Q: The target is a YlbF family regulator from Eubacteriales: MDRIIEKNLEALVYAVKNSQEYAEYQRIRELVHADPEKEKAIHEFRRRNFELHMRRDVDLFTETDRLEREFAPLRAEPYVNEYLAAELAVCRMVQHINYRLMEEIEFDLGFE

The starting binder is a nanobody, numbered sequentially along its chain: EVQLVESGGGLVQAGESLRLSCAASGSLFFIWLTGWYRQPPGKQREGVAAIIFDGRIKYAESVKGRFAISKANAKNTVYLQMNSLRPEDTAVYYCKVLEGYFSYWGQGTQVTVSS

Here is the predicted structure of the unmutated complex.
């Protein structure tokens, strides 16, 4: 890889790691990791959510509502919704970086 | 911050049509579902129509054949075409986006169908 590209990539990674979004994510992640049962429950919720949306033979209106009700007590516990929101904020930041890069170098794959 | 704005509601006679629009603004990551829900007077909110992340479209049985959901990707807008309206379709209609694990709802638009 070009040394200039590598140097700027390292600077970008440093900036991301020092962002408010990443700092908040790391802070909450540590709190969640300190409670293994809570962490396990969060992973189960994520898995259940993914599996539900992959199903082709269910009423997603009813089943989505049922899943939200089932996990509402978990999401009311300290740090759970904050963790999920902080993770999403980091995902949005990374997606924005990727979008800006593709747009600014005018790299279009032509699939429109 | 994600914002959803509905428009197109109103008062119509049974048998007439309406088209609802929902414009989304803000940065979104991964959207599982974009769709329409409604809350009839004195009842719980219920699903009406949705577009799933993989392109599948789902309708409530009560609206199949009468309502059509569509999406204009360039405008970041989802539409609900409501044909052959009935008094029982009277409700506040809400746009919903499920991003990751969070539901975002519009303010709602009133649809009233008189006989």
């Amino acid at each position: 890889m070009d040394r200039i590209i590598e140097k700027n990539l390292e600077a970008l990674v440093y900036a991301v790691k020092n962002s408010q979004e990443y700092a908040e994510y790391q802070r909450i992640r540590e709190l969640v990791h300190a409670d293994p049962e809570k962490e396990k429950a969060i992973h189960e919720f994520r898995r259940r959510n993914f599996e539900l949306h992959m199903r082709r033979d269910v009423d997603l209106f009813t089943e989505t509502d049922r899943l939200e009700r089932e996990f509402a007590p978990l999401r009311a516990e300290p740090y759970v919704n904050e963790y999920l929101a902080a993770e999403l904020a980091v995902c949005r930041m990374v997606q924005h970086i990727n979008y800006r890069l593709m747009e600014e170098i005018e790299f279009d794959l032509g699939f429109e | 911050e994600v914002q959803l704005v509905e428009s197109g509601g109103g008062l119509v006679q049974a048998g007439e049509s309406l088209r609802l629009s929902c414009a989304a603004s803000g940065s979104l990551f991964f959207i599982w579902l974009t769709g329409w829900y409604r809350q009839p007077p004195g009842k719980q909110r219920e699903g009406v129509a949705a577009i799933i992340f993989d392109g599948r479209i789902k309708y409530a049985e009560s609206v199949k054949g009468r309502f059509a959901i569509s999406k204009a990707n360039a405008k970041n807008t989802v539409y609900l075409q409501m044909n052959s309206l009935r008094p029982e379709d009277t409700a506040v209609y809400y746009c919903k986006v499920l991003e990751g694990y969070f539901s975002y709802w519009g303010q709602g638009t009133q649809v009233t169908v008189s006989s």

A: Every structure and binding outcome discussed here is a computational prediction, not a measurement.

Q: Assume the binder gets F to R at position 102, in CDR3. Is binding predicted to drop?

A: Yes, sharply. F102 rests against the target's L84 and A85, and with arginine no reliable pose emerges. That nonpolar patch probably suits a ring much better than a charge. The starting design remains the reference, the best so far.

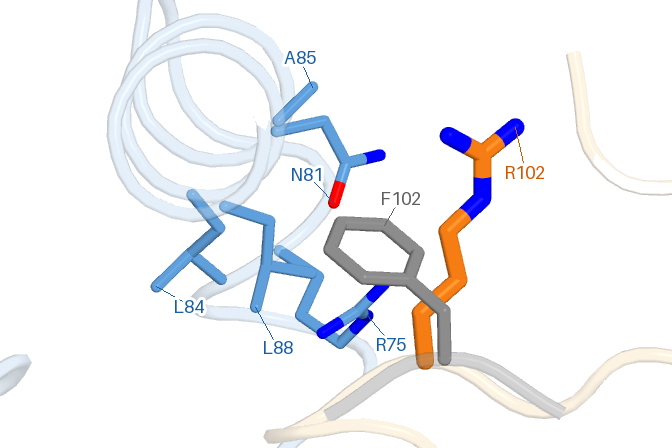
F to R at binder position 102 near target L84, A85 and L88, with the old side chain gray, the new one orange and target residues blue. The close-ups each come from a single predicted structure, whose polar contacts are dashed; the text goes by what most predictions agree on, which may be fewer bonds.

Q: Are F to Y at position 29, in CDR1, and I to V at position 52, in CDR2, bad news for binding?

A: No, they're predicted to be good news, and both enter the reference. Y29 keeps the ring's contacts with target L88, C91 and Q95 and adds R92, while the smaller V52 still meets target L60. A hydroxyl may suit those partly polar surroundings at 29, but this step can't separate the two changes.

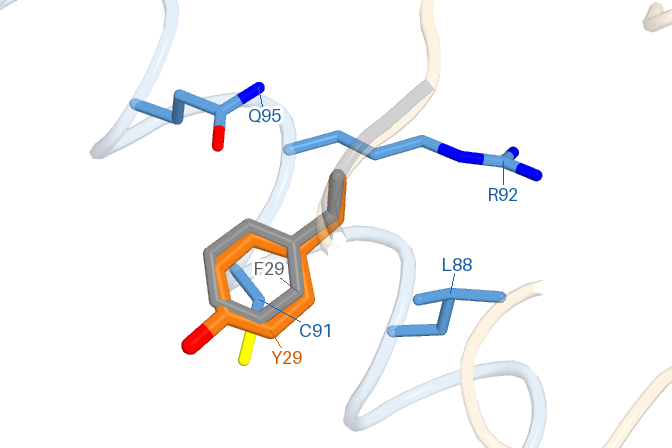
F to Y at binder position 29, with target L88, C91, R92 and Q95.

Q: I only have budget for variants that improve binding. Does G to M at position 100, in CDR3, qualify?

A: It qualifies; predicted binding goes up, and M100 is kept. Glycine only grazes target N49, and methionine brushes L88 too. Elsewhere, binder K58 gains contact with target F61, and binder L98 with target H53. The benefit may come from the loop settling differently, since methionine's own contacts are light.

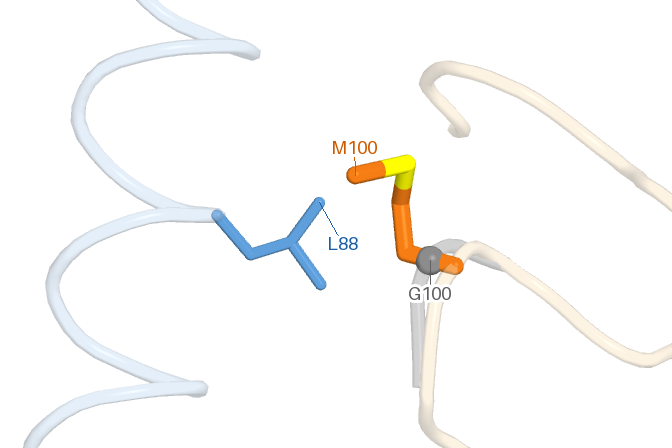
G to M at binder position 100, with target L88.

Q: Assume K to Y at position 58, in CDR2, and S to N at position 103, in CDR3. Does predicted binding fall?

A: No, it rises, and both join the reference. Position 58 moves from target F61 to L60, a plausible nonpolar partner for a ring, while binder V52 loses its packing on L60. N103 hydrogen-bonds to target E68, as serine does. Neither change can claim the gain alone.

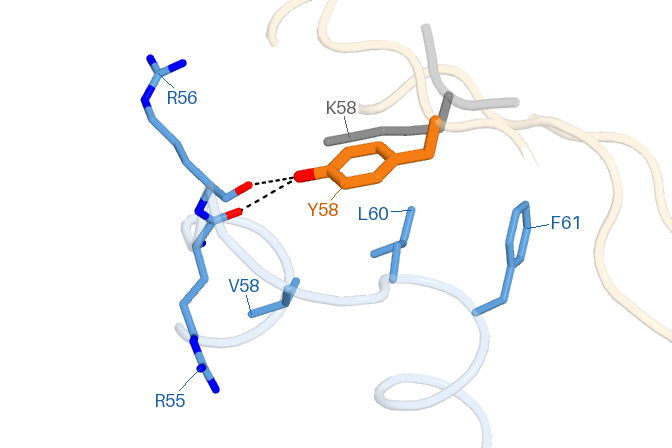
K to Y at binder position 58, with target L60 and F61.

Q: Are R to G at position 56, in CDR2, and E to S at position 99, in CDR3, bad news?

A: Yes, binding is predicted to weaken. Binder R56 hydrogen-bonds to the backbone of target H53 and R55 and lies against the target's own R56, despite their like charges. Glycine gives up nearly all of that. S99 trades a salt bridge with target R92 for a hydrogen bond and loses contact with L88. Either loss could outweigh the new CDR1 contacts with target R92 and N49.

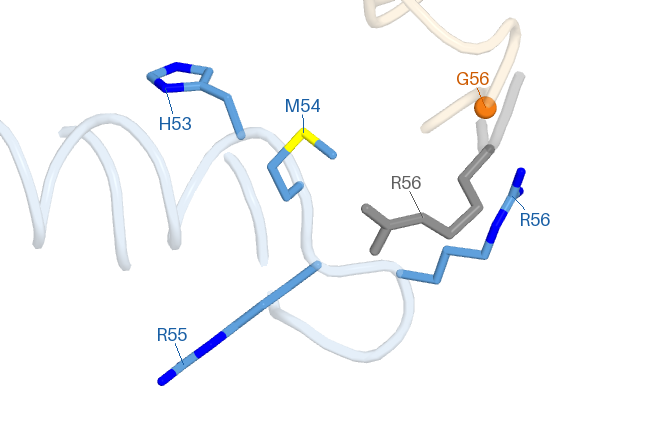
R to G at binder position 56, with target H53, R55 and R56.

Q: Do K to R at position 96 and Y to I at position 101, both in CDR3, earn a place in my budget?

A: They don't; predicted binding goes down steeply. Binder Y101 lies against target F45, R46, N49 and L84, and its backbone hydrogen-bonds to R75. Isoleucine keeps all but R46. Position 96 goes from skimming target T64 and E68 to skimming only T64, and binder M100 loses its reference contact with target L88. The missing ring is a plausible cause, though arginine may contribute.

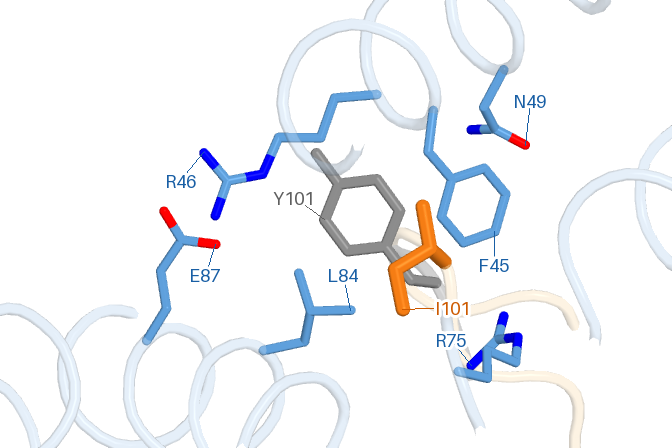
Y to I at binder position 101, with target F45, R46, N49 and L84.

Q: Suppose S to P at position 27, in CDR1, is introduced. Is binding expected to drop?

A: Yes, it's expected to drop. Serine only brushes target R92, and proline has no lasting contact. Binder F53 gains target H53, while binder Y101 loses target N49. Such distant shifts suggest that proline's rigid backbone alters how the binder sits.

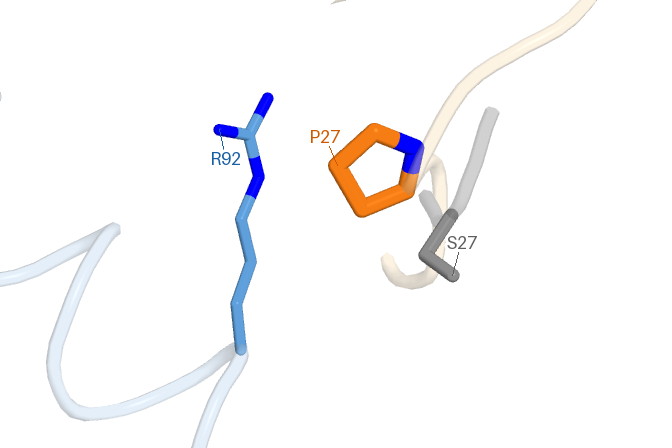
S to P at binder position 27, with target R92.

Q: Are R to W at position 56 and F to L at position 102 bad news for the binder?

A: Yes, very bad news in the prediction. Tryptophan still leans on target R56 but loses the hydrogen bonds to the target backbone. The reference's F102 spans target L84, A85 and L88, whereas leucine reaches only L88. Both sites lose something, and a new contact between binder L33 and target H53 evidently doesn't compensate.

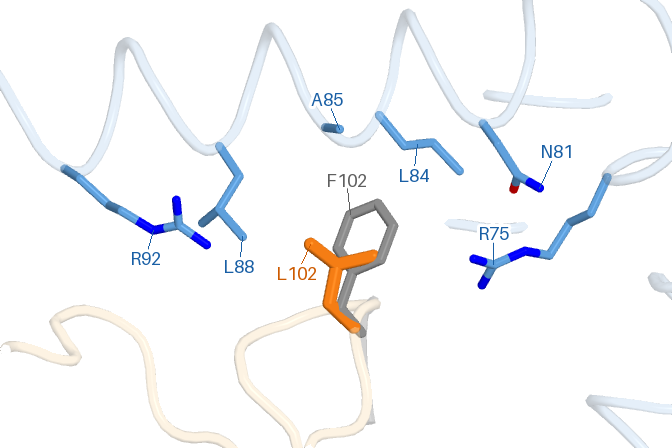
F to L at binder position 102, with target L84, A85 and L88.

Q: With a budget only for improvements, does Y to N at position 29 qualify?

A: It doesn't; modelled binding goes down. The reference tyrosine covers target L88, C91 and Q95, while asparagine merely grazes R92. A short polar side chain apparently can't replace the ring's broad face on this helix.

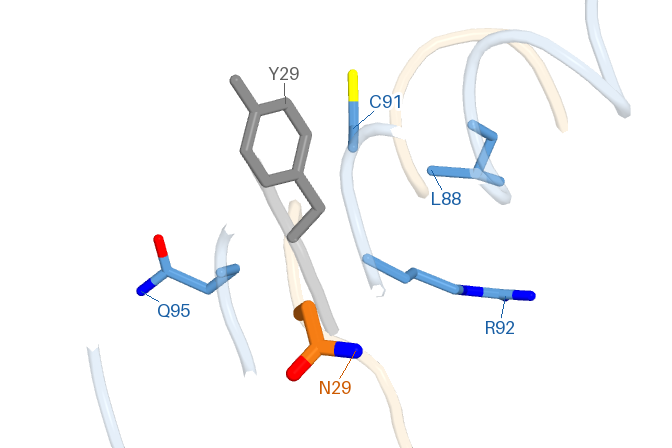
Y to N at binder position 29, with target L88, C91, R92 and Q95.

Q: Assume L to P at position 33, in CDR1, and N to G at position 103. Is binding predicted to drop?

A: Yes, by a lot. Position 33 leaves target L60 for H53 and F61, and glycine loses the hydrogen bond to target E68. Binder W32 loses target F50 and picks up C91, while binder Y29 reaches target Y99. CDR1 seems to be repositioned, but either backbone-altering change could be responsible.

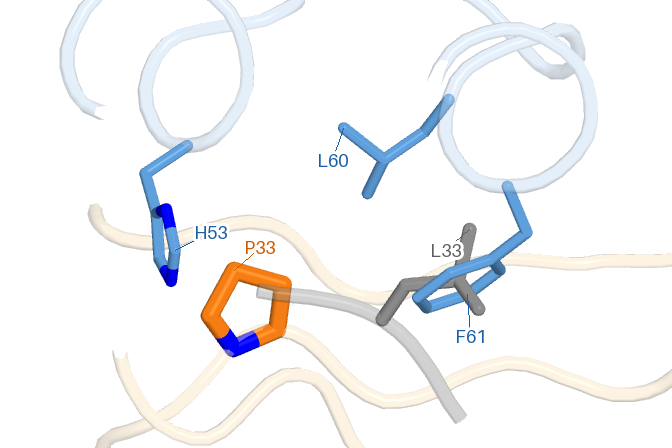
L to P at binder position 33, with target H53, L60 and F61.

Q: Are Y to F at position 29 and V to T at position 52 bad news?

A: Yes, the prediction is for weaker binding. The ring at 29 keeps target Q95 but slides from L88 and C91 to R92 and H96. Valine lightly touches target H53 and L60, and the more polar threonine only L60. The ring's shift is the larger difference, though the pair leaves the cause open.

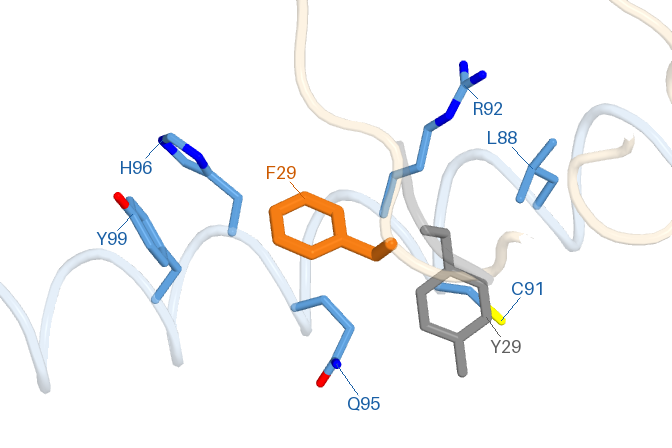
Y to F at binder position 29, with target L88, C91, R92, Q95 and H96.

Q: Would Y to P at position 101 and Y to A at position 104, both in CDR3, qualify for my budget?

A: They wouldn't; predicted binding falls steeply, with no dependable pose. The changes remove the ring lying against target F45, R46, N49 and L84, and the tyrosine that hydrogen-bonds to target R92. Proline may also distort the loop.

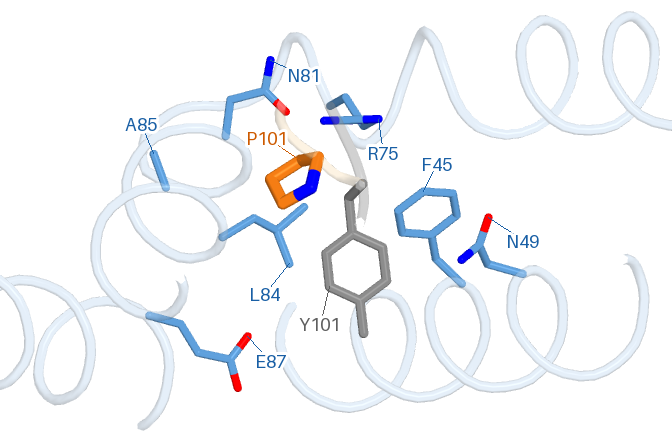
Y to P at binder position 101, laid onto the reference pose, with target F45, N49, R75 and L84.

Q: Suppose we have W to L at position 32, in CDR1, and N to S at position 103. Does predicted binding drop?

A: Yes, it drops. Leucine retains tryptophan's partners, target F50 and H53, though it offers them less surface. Serine makes no stable bond to target E68 here, unlike in the starting design. Binder L33, V52 and F53 gain contact with target H53, apparently without making up the difference.

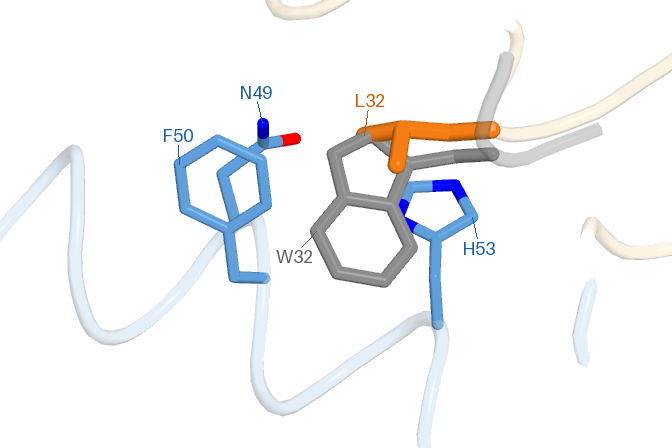
W to L at binder position 32, with target F50 and H53.

Q: Are W to R at position 32 and Y to K at position 58 bad news?

A: Yes, binding is predicted to be far weaker. Arginine loses target F50 and hardly reaches H53, while lysine still meets target L60. Binder M100 also loses the backbone hydrogen bond it makes to target N49 in the reference. Putting a charge against aromatic rings at 32 looks costly, but that change isn't tested alone.

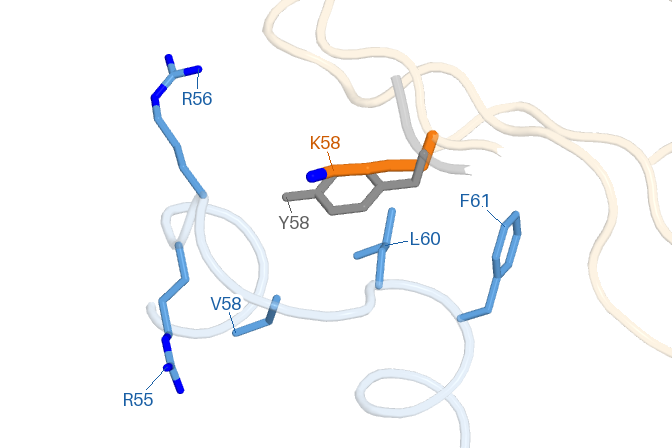
Y to K at binder position 58, with target L60 and F61.

Q: Do L to I at position 98, in CDR3, and N to T at position 103 make my budget?

A: They don't; expected binding goes down. The light contacts at 98 move from target N49 and H53 to T64 and E68. Threonine preserves the hydrogen bond to target E68, but binder M100 loses its bond to target N49. Both new side chains branch next to the backbone, which may reshape the loop.

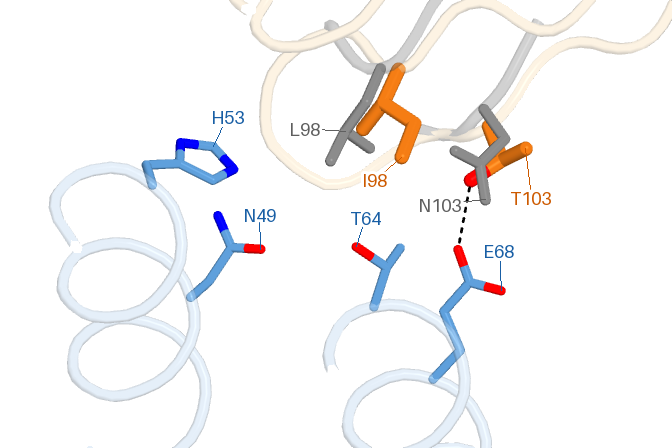
L to I at binder position 98 and N to T at 103, with target N49, H53, T64 and E68.

Q: Assume Y to F at position 29 on its own. Is binding predicted to drop?

A: Yes, it is. The ring again leaves target L88 and C91 for R92 and H96, and binder Y101 loses target N49, as in several weaker variants. This isolates the hydroxyl as helpful in the reference. It may help position the ring, although it shows no hydrogen bond to the target.

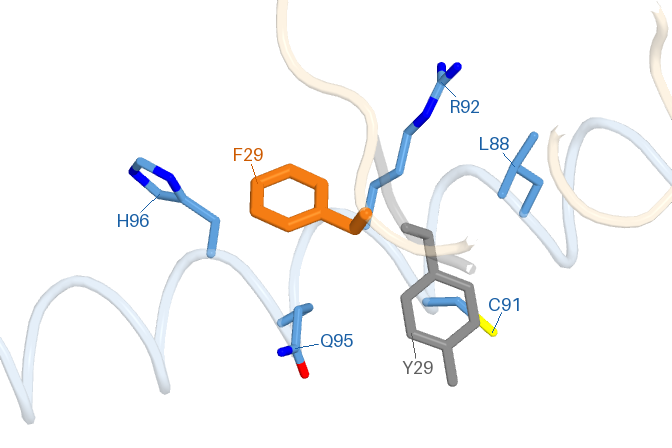
Y to F at binder position 29, with target L88, C91, R92 and H96.

Q: Is L to D at position 98 bad news for binding?

A: Yes, it's predicted to be very bad news. Leucine only skims target N49 and H53, but aspartate puts a negative charge near target E68. Repulsion is a likely cause, so even a position with little contact can matter.

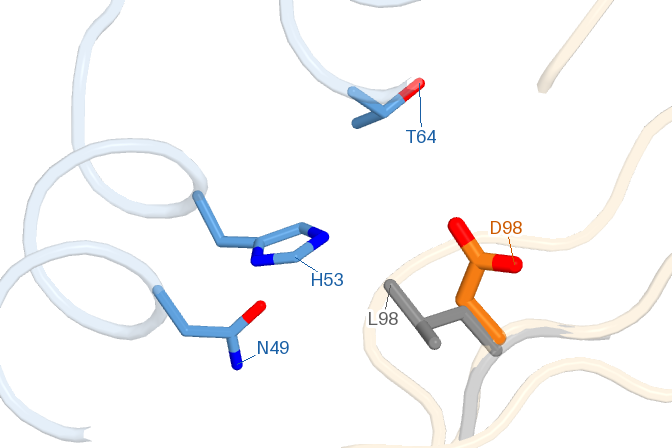
L to D at binder position 98, with target N49, H53 and T64.

Q: Does N to K at position 103 qualify as an improvement worth my budget?

A: It doesn't; predicted binding goes down sharply. Lysine replaces the hydrogen bond to target E68 with packing and a salt bridge, which alone would seem favorable and don't explain the result. Binder M100 loses its backbone bond to target N49, so fitting the longer side chain may disturb CDR3.

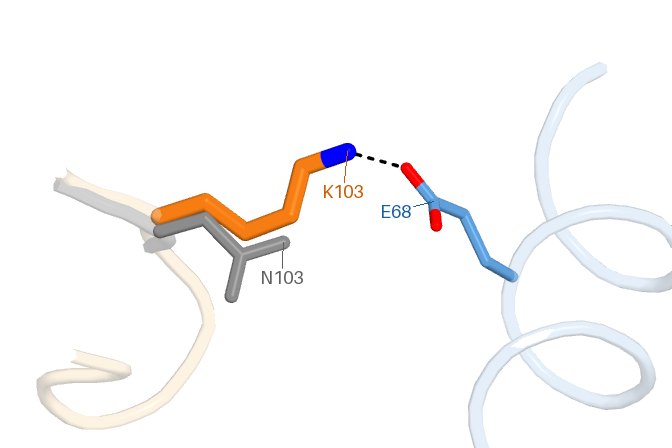
N to K at binder position 103, with target E68.

Q: Which design is best overall?

A: The reference from step four, with a confidently modelled interface and far better predicted binding than the start. It carries F to Y at 29, I to V at 52, K to Y at 58, G to M at 100 and S to N at 103.

Its sequence is: EVQLVESGGGLVQAGESLRLSCAASGSLYFIWLTGWYRQPPGKQREGVAAIVFDGRIYYAESVKGRFAISKANAKNTVYLQMNSLRPEDTAVYYCKVLEMYFNYWGQGTQVTVSS

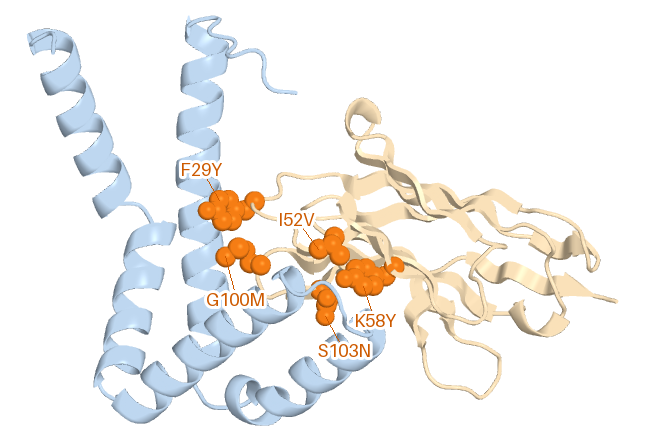
The final complex, with the target pale blue, the binder pale orange and side chains that differ from the start as orange spheres.

Q: What does this target want from a binder?

A: The predictions favor aromatic side chains along its helices: binder Y29 on target L88, C91 and Q95, and F102 on target L84, A85 and L88. Methionine beats glycine at 100. With less certainty, because they change only in pairs, they favor binder W32 on target F50 and H53, Y101 across target F45, R46, N49 and L84, and L33 and Y58 on target L60.

Among polar contacts, the best design pairs binder R56 with the target backbone, binder E99 and Y104 with target R92, and a small neutral N103 with target E68.

The predictions disfavor arginine at 102, aspartate at 98, lysine at 103 and proline at 27, and no variant that removes an interface ring improves. Even an added salt bridge is no guarantee of a predicted gain.